Biochemist: The target is a Pseudomonas protein, proteinase inhibitor I42 chagasin domain-containing protein, possibly just one domain of it: MTAEEKALEAPFLKEAVEGVLYVDQLKEYAHGQVVILSASLEDKITFKVWTTTGNNWSETKSAESAPSVMVFDIPADIFTKNMQPGAGANLQYSVKRGKQDLGESPATKIRLEK

The starting design is a 77-residue minibinder: MSEAEARRLRRGLRAWRERYRRFLRFAGQLIEELRADLAAAEGGLGLEEVRRRGREDLEAIRRYLRDLIADFEEIIQ

Structure prediction before any mutation:
Amino acid sequence: MTAEEKALEAPFLKEAVEGVLYVDQLKEYAHGQVVILSASLEDKITFKVWTTTGNNWSETKSAESAPSVMVFDIPADIFTKNMQPGAGANLQYSVKRGKQDLGESPATKIRLEK
Amino acid sequence: MSEAEARRLRRGLRAWRERYRRFLRFAGQLIEELRADLAAAEGGLGLEEVRRRGREDLEAIRRYLRDLIADFEEIIQ
């Protein structure tokens, strides 16, 4: 892990409001967002989601332009499956350039509500 | 409008306001980086690179704003 963690911003979840995702308002996807201020076209971003109810999801995409906001389509059932009161989700991404790890973002924590 | 509809609209408007703040932060980051690049530019080649960067920034801002407008239109339907 690099010493420049503050250079990577935590991701956003488009549908979250003040840290809360109201899962019944989702259609097929929630949208994870990563702000890319600069990038090589060889940068790969791996976006990860894991919930307190045991669901995990990840996807890797190449940075195709910068500056931009990369969007990751996260299946809504990642958040809704095994939903219980007090459930939460964590979002985080990492960046690689070729074989080099450029670091991990801070995690974004979301409360899940119906 | 019903109370349930009012609650949904309020949540949507709060969500949109939050997305608007994210847009302003994004644009502000791009402007600050451009300012720094301009201050460091040396000669014509440096200035041409700053010009190229500025065009890329404007295109990124245009795309973000387009999505922000679309989000608002969905909320007010």
């Amino acid at each position: 892990m690099t010493a420049e963690e503050k250079a990577l911003e935590a991701p956003f979840l488009k549908e979250a409001v003040e840290g809360v995702l109201y899962v019944d308002q989702l259609k097929e996807y929630a949208h994870g967002q990563v702000v890319i201020l600069s990038a090589s076209l060889e940068d790969k971003i791996t976006f990860k989601v894991w919930t307190t109810t045991g669901n995990n999801w990840s996807e890797t995409k190449s940075a195709e332009s910068a500056p931009s906001v990369m969007v990751f389509d996260i299946p809504a059932d990642i958040f809704t499956k095994n939903m219980q009161p007090g459930a939460g989700a964590n979002l985080q991404y990492s960046v690689k350039r070729g074989k080099q790890d450029l670091g991990e973002s801070p995690a974004t924590k979301i409360r899940l509500e119906k | 409008m019903s109370e349930a509809e009012a609650r949904r609209l309020r949540r949507g408007l709060r969500a949109w306001r939050e997305r608007y703040r994210r847009f302003l932060r994004f644009a502000g980051q791009l402007i600050e980086e451009l300012r720094a690049d301009l201050a460091a530019a040396e000669g014509g080649l440096g200035l041409e690179e700053v010009r190229r960067r500025g065009r890329e920034d404007l295109e990124a801002i245009r795309r973000y704003l387009r999505d922000l407008i679309a989000d608002f239109e969905e909320i007010i339907q």

Where do they meet?

Structural biologist: All structures and outcomes here are computed rather than measured, so they may be mistaken. On the binder's first helix, Phe26 lies against target Val35, Leu37, Pro67, Ser68 and Val69, while other side chains reach target Glu9, Phe12, Lys14, Glu18 and Tyr22. The second helix meets target Pro67, Val69 and Lys14. We compare each design with the reference, meaning the best so far.

Biochemist: What happens with R11Y and D57Y together?

Structural biologist: The design ranks better and becomes the reference. On the first helix, Arg11 rests only against target Tyr22, whereas Tyr11 also contacts Val17 and Gln25 and hydrogen-bonds to the target backbone at Glu15 and Tyr22. On the second, Tyr57 covers target Pro67, which Asp57 only grazes. Both rings plausibly bury more surface, but their contributions can't be separated.

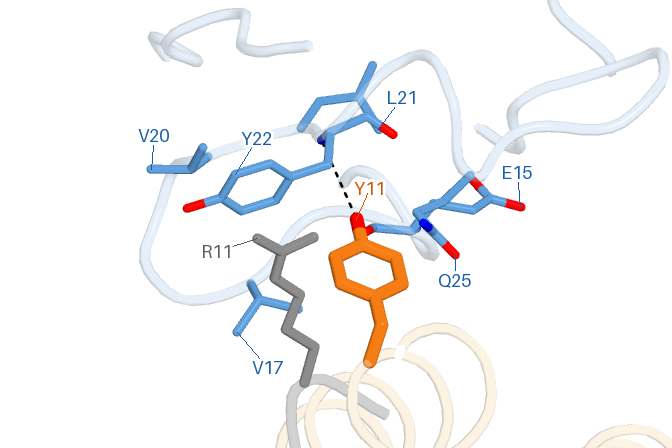
R11Y, with the old side chain gray, the new one orange, and target residues including Glu15, Val17, Tyr22 and Gln25 blue. The close-ups each come from a single predicted structure, whose polar contacts are dashed; the discussion ignores those that don't recur across predictions.

Biochemist: And E18H with R25L, both on the first helix?

Structural biologist: That pair ranks worse, so the reference stays. His18 still touches target Val17 but lacks binder Glu18's hydrogen bond to the backbone of target Glu18. Leu25 gives up Arg25's salt bridge with target Glu9 and finds no lasting partner. Either loss could matter.

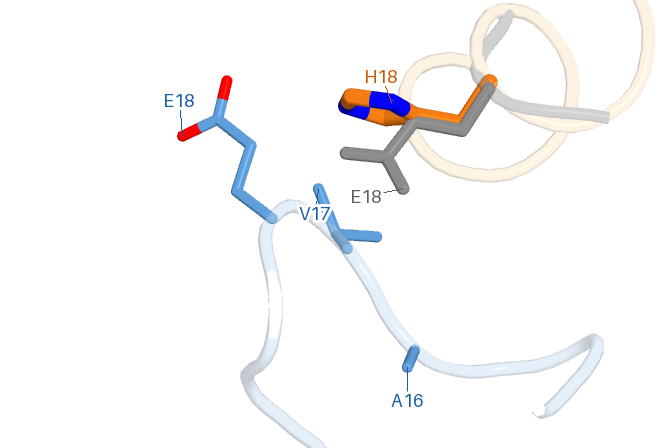
E18H beside target Ala16, Val17 and Glu18.

Biochemist: What about E33R, farther along that helix?

Structural biologist: It is predicted to improve binding and is carried forward. Glu33 only brushes target Lys6, while Arg33 lies against target Leu37, and binder Gln29 regains its contact with that leucine. Arginine's long hydrocarbon stem probably suits this nonpolar spot.

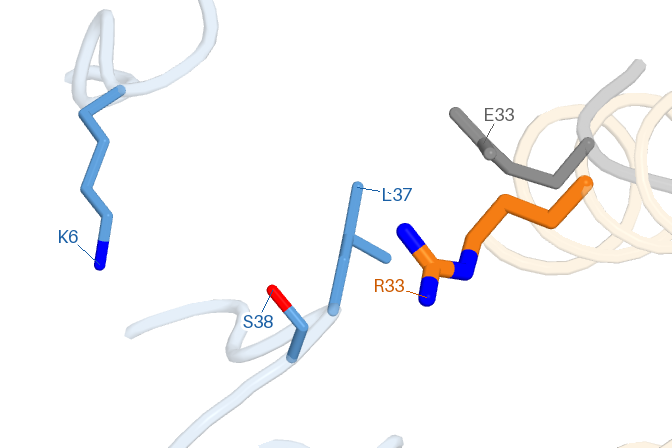
E33R with target Lys6, Leu37 and Ser38.

Biochemist: How does D67R fare on the second helix?

Structural biologist: It is inferior by the score and is set aside. Asp67 has no persistent target contact, and Arg67 brings a positive charge near target Lys14. Repulsion is a reasonable explanation in this setting.

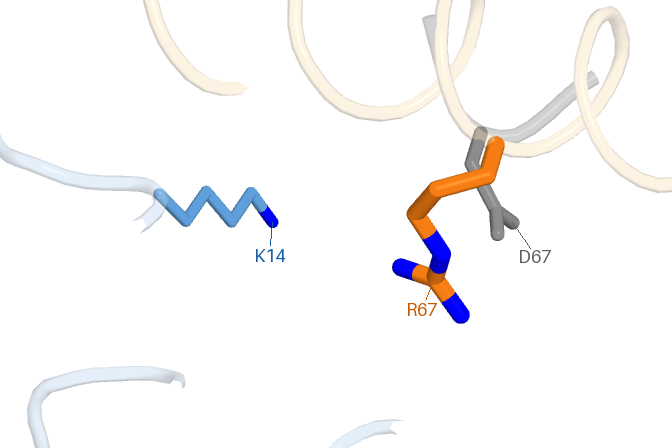
D67R near target Lys14.

Biochemist: What does E18R do?

Structural biologist: This design ranks worse, so the binder keeps Glu18. Arg18 contacts target Val17 and Glu18, but the backbone hydrogen bond disappears, as do those from binder Arg19 and Arg22 to target Lys14 and Leu13. Histidine also loses the bond at position 18, which suggests that it matters more than offering target Glu18 an opposite charge.

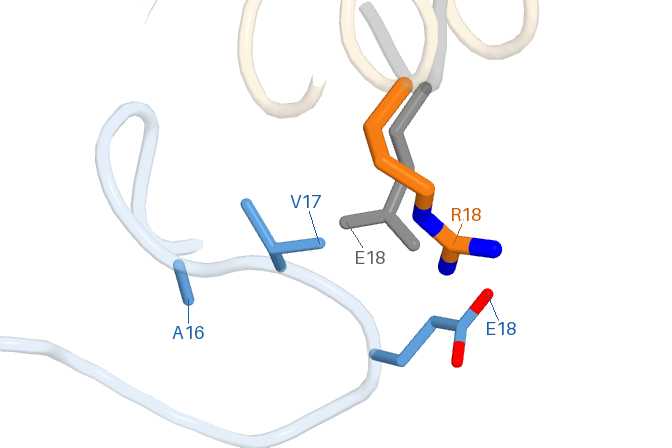
E18R alongside target Ala16, Val17 and Glu18.

Biochemist: Suppose Y11S is combined with Q29Y.

Structural biologist: The result ranks far worse, and neither is kept. In the reference, Tyr11 sits among target Glu15, Val17, Tyr22 and Gln25, while Gln29 hydrogen-bonds to target Glu9 and touches Leu37. The altered binder can't be placed reliably, so its contacts are unknown. Losing one ring or accommodating the other could be responsible.

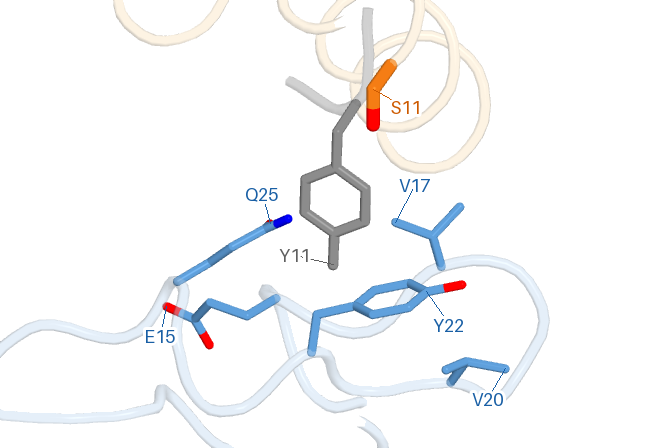
Y11S with target residues including Glu15, Val17, Tyr22 and Gln25.

Biochemist: And L30F, on the first helix?

Structural biologist: It is predicted to impair binding greatly, so Leu30 stays. Leucine rests on target Pro67, and phenylalanine touches both Pro67 and Leu37. Those contacts don't explain the drop, though the larger, rigid ring may fit poorly here.

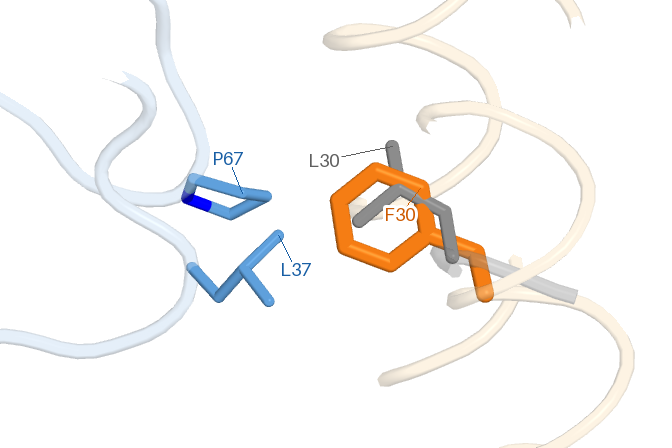
L30F next to target Leu37 and Pro67.

Biochemist: What comes of R22Y with E56I?

Structural biologist: By the score it is far inferior, and both are dropped. Tyr22 keeps Arg22's contact with target Phe12 but loses its hydrogen bond to the target's Leu13 backbone. On the second helix, Glu56 skims target Ala66, and Ile56 skims Ala66 and Pro67. Some contacts form elsewhere, so the size of the decline has no clear explanation.

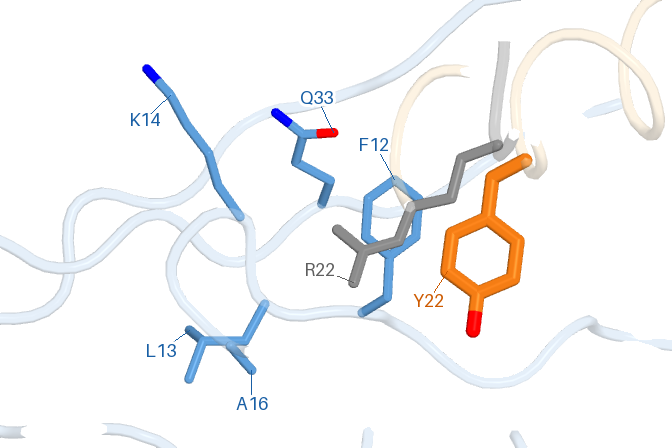
R22Y among target Phe12, Leu13, Lys14, Ala16 and Gln33.

Biochemist: How about E56R alone?

Structural biologist: It ranks about the same, leaving the reference in place. Arg56 is as peripheral as the glutamate, only just reaching target Ala66 and Pro67. Binder Arg22 loses its bond to target Leu13 here too, apparently at little cost.

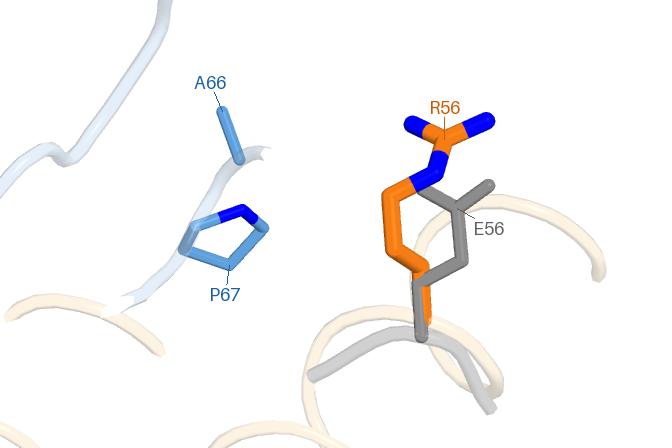
E56R near target Ala66 and Pro67.

Biochemist: And E56D?

Structural biologist: The ranking is essentially unchanged, and Glu56 remains. The shorter acid trades a glancing contact with target Ala66 for one with Pro67. This tolerance points toward Tyr22 as the trouble in the earlier pair, although isoleucine at 56 isn't tested alone.

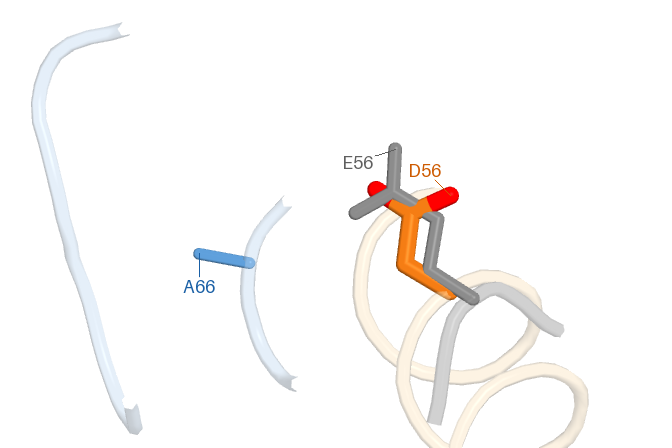
E56D beside target Ala66.

Biochemist: What is the effect of R19D, on the first helix?

Structural biologist: It is superior by the score and joins the reference. Arg19 touches target Lys14 and bonds to its backbone, but puts two positive charges close together. Asp19 removes that pairing and hydrogen-bonds to target Gln33. Binder Arg22 also switches from target Leu13 to Gln33, Ala15 settles against target Glu15, and Tyr11 recovers its backbone bond to target Tyr22. Relief of repulsion may allow this fit.

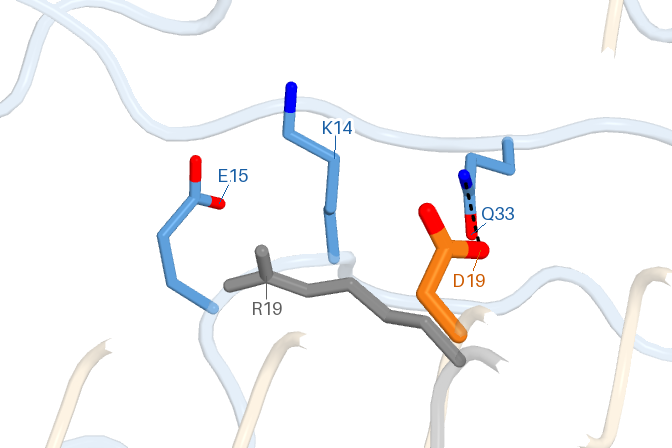
R19D with target Lys14, Glu15 and Gln33.

Biochemist: What about I31L?

Structural biologist: It ranks about level and isn't adopted. Neither side chain at this first-helix position makes sustained contact with the target, and both are similarly hydrophobic.

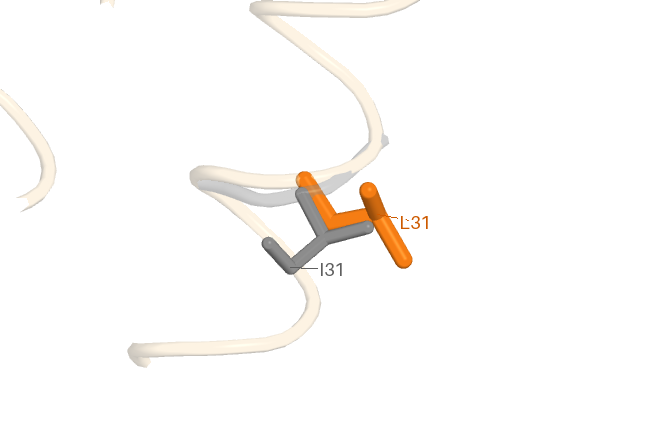
I31L, with no target residue close enough to be drawn.

Biochemist: How does R22N compare?

Structural biologist: Predicted binding hardly changes, so Arg22 stays. Asn22 still lies against target Phe12 but lacks arginine's hydrogen bond to target Gln33, and binder Arg63 loses one to target Ser65. Those bonds seem dispensable, as does the positive charge at 22.

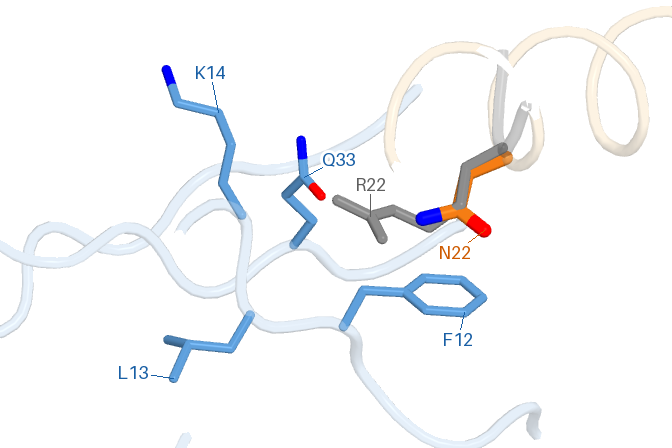
R22N beside target Phe12, Leu13, Lys14 and Gln33.

Biochemist: And A15E, on the same helix?

Structural biologist: That substitution ranks far worse and is rejected. Ala15 sits against target Glu15. The glutamate also reaches target Lys14, but places its negative charge beside that of target Glu15, and binder Tyr11, Asp19 and Arg63 lose hydrogen bonds. Charge, bulk or both probably disturb a close approach.

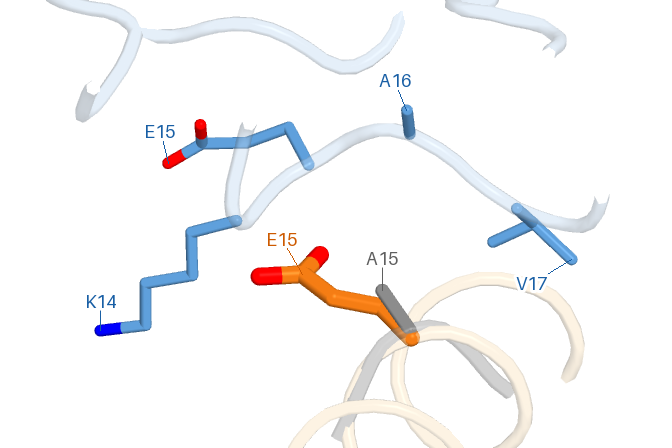
A15E facing target Lys14, Glu15, Ala16 and Val17.

Biochemist: What happens next door with R14K?

Structural biologist: The two designs are roughly tied, and the reference keeps Arg14. Lysine contacts target Val17 just as arginine does, with the same charge and a similar nonpolar stem.

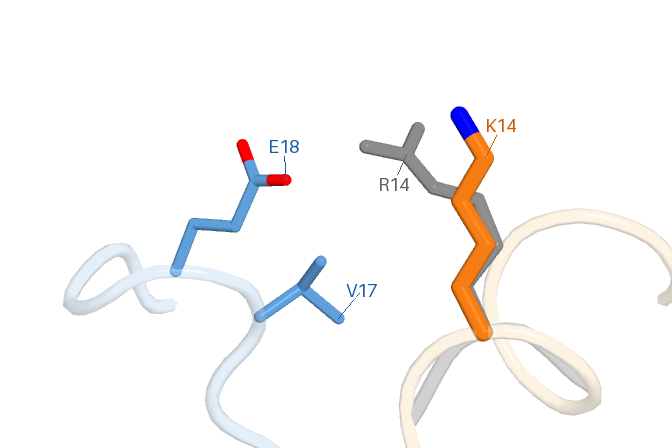
R14K near target Val17 and Glu18.

Biochemist: What about R22H together with A60M?

Structural biologist: The pair is predicted to impair binding severely and isn't retained. His22 keeps target Phe12 but loses the bond to Gln33. On the second helix, Ala60 touches only target Pro67, whereas Met60 extends to Ser68 and Val69. Binder Phe26 loses target Pro67 and Arg25 loses its salt bridge, although Asp19 gains one with target Lys14. Methionine may crowd the interface, or a ring at 22 may fit badly.

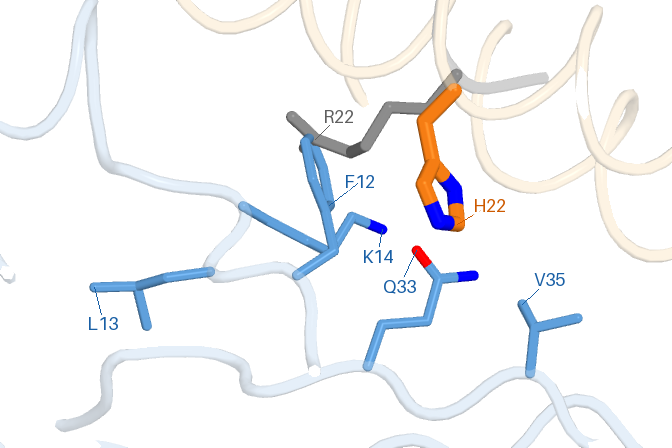
R22H among target Phe12, Leu13, Lys14, Gln33 and Val35.

Biochemist: And R33M with D67R?

Structural biologist: This combination ranks better and becomes the reference. Met33 gives up Arg33's hydrogen bond to the backbone of target Leu37 but still lies against that leucine, a natural partner for a nonpolar side chain. Arg67 now contacts target Val71, where Asp67 has no partner. D67R alone ranks worse in an earlier background, so either methionine outweighs its cost or the changed surroundings, including Asp19, suit it better.

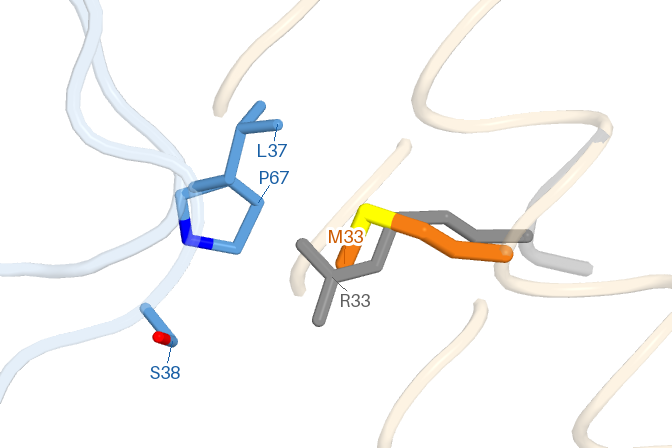
R33M with target Leu37, Ser38 and Pro67.

Biochemist: Which design is best overall?

Structural biologist: That one, which carries R11Y, R19D, E33M, D57Y and D67R relative to the start. It ranks far better than the starting design, and its interface is predicted with confidence. Its sequence is: MSEAEARRLRYGLRAWREDYRRFLRFAGQLIEMLRADLAAAEGGLGLEEVRRRGREYLEAIRRYLRRLIADFEEIIQ

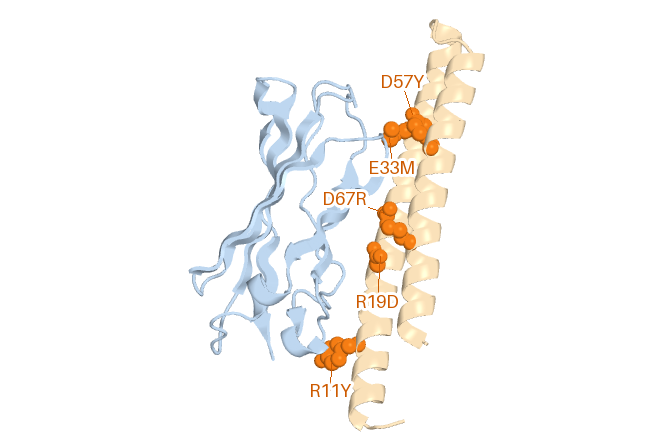
The final complex, with the target pale blue, the binder pale orange, and side chains that differ from the start as orange spheres.

Biochemist: So what does this target want from a binder?

Structural biologist: The predictions favor nonpolar cover over target Val35, Leu37, Pro67 and Val69, supplied by binder Phe26, Leu30, Met33, Tyr57, Ala60 and Tyr64. For Phe26 and Tyr64, the evidence is contacts alone. Position 33 appears to suit a long side chain that reaches the leucine. Farther along the site, the favored binder has tyrosine at 11 against target Tyr22, a small residue at 15, glutamate at 18 for the backbone hydrogen bond, and aspartate rather than arginine at 19, near target Lys14. Binder Arg25, Asp71 and Glu74 add salt bridges to target Glu9, Lys14 and Lys27, respectively.

Binder positions 14, 31 and 56 tolerate the single substitutions tried, 22 accepts asparagine, and arginine at 67 may depend on its surroundings. The predictions argue against glutamate at 15, arginine at 18 and phenylalanine at 30. Rings at 22, methionine at 60 and serine at 11 are also suspect, though each appears only alongside another substitution.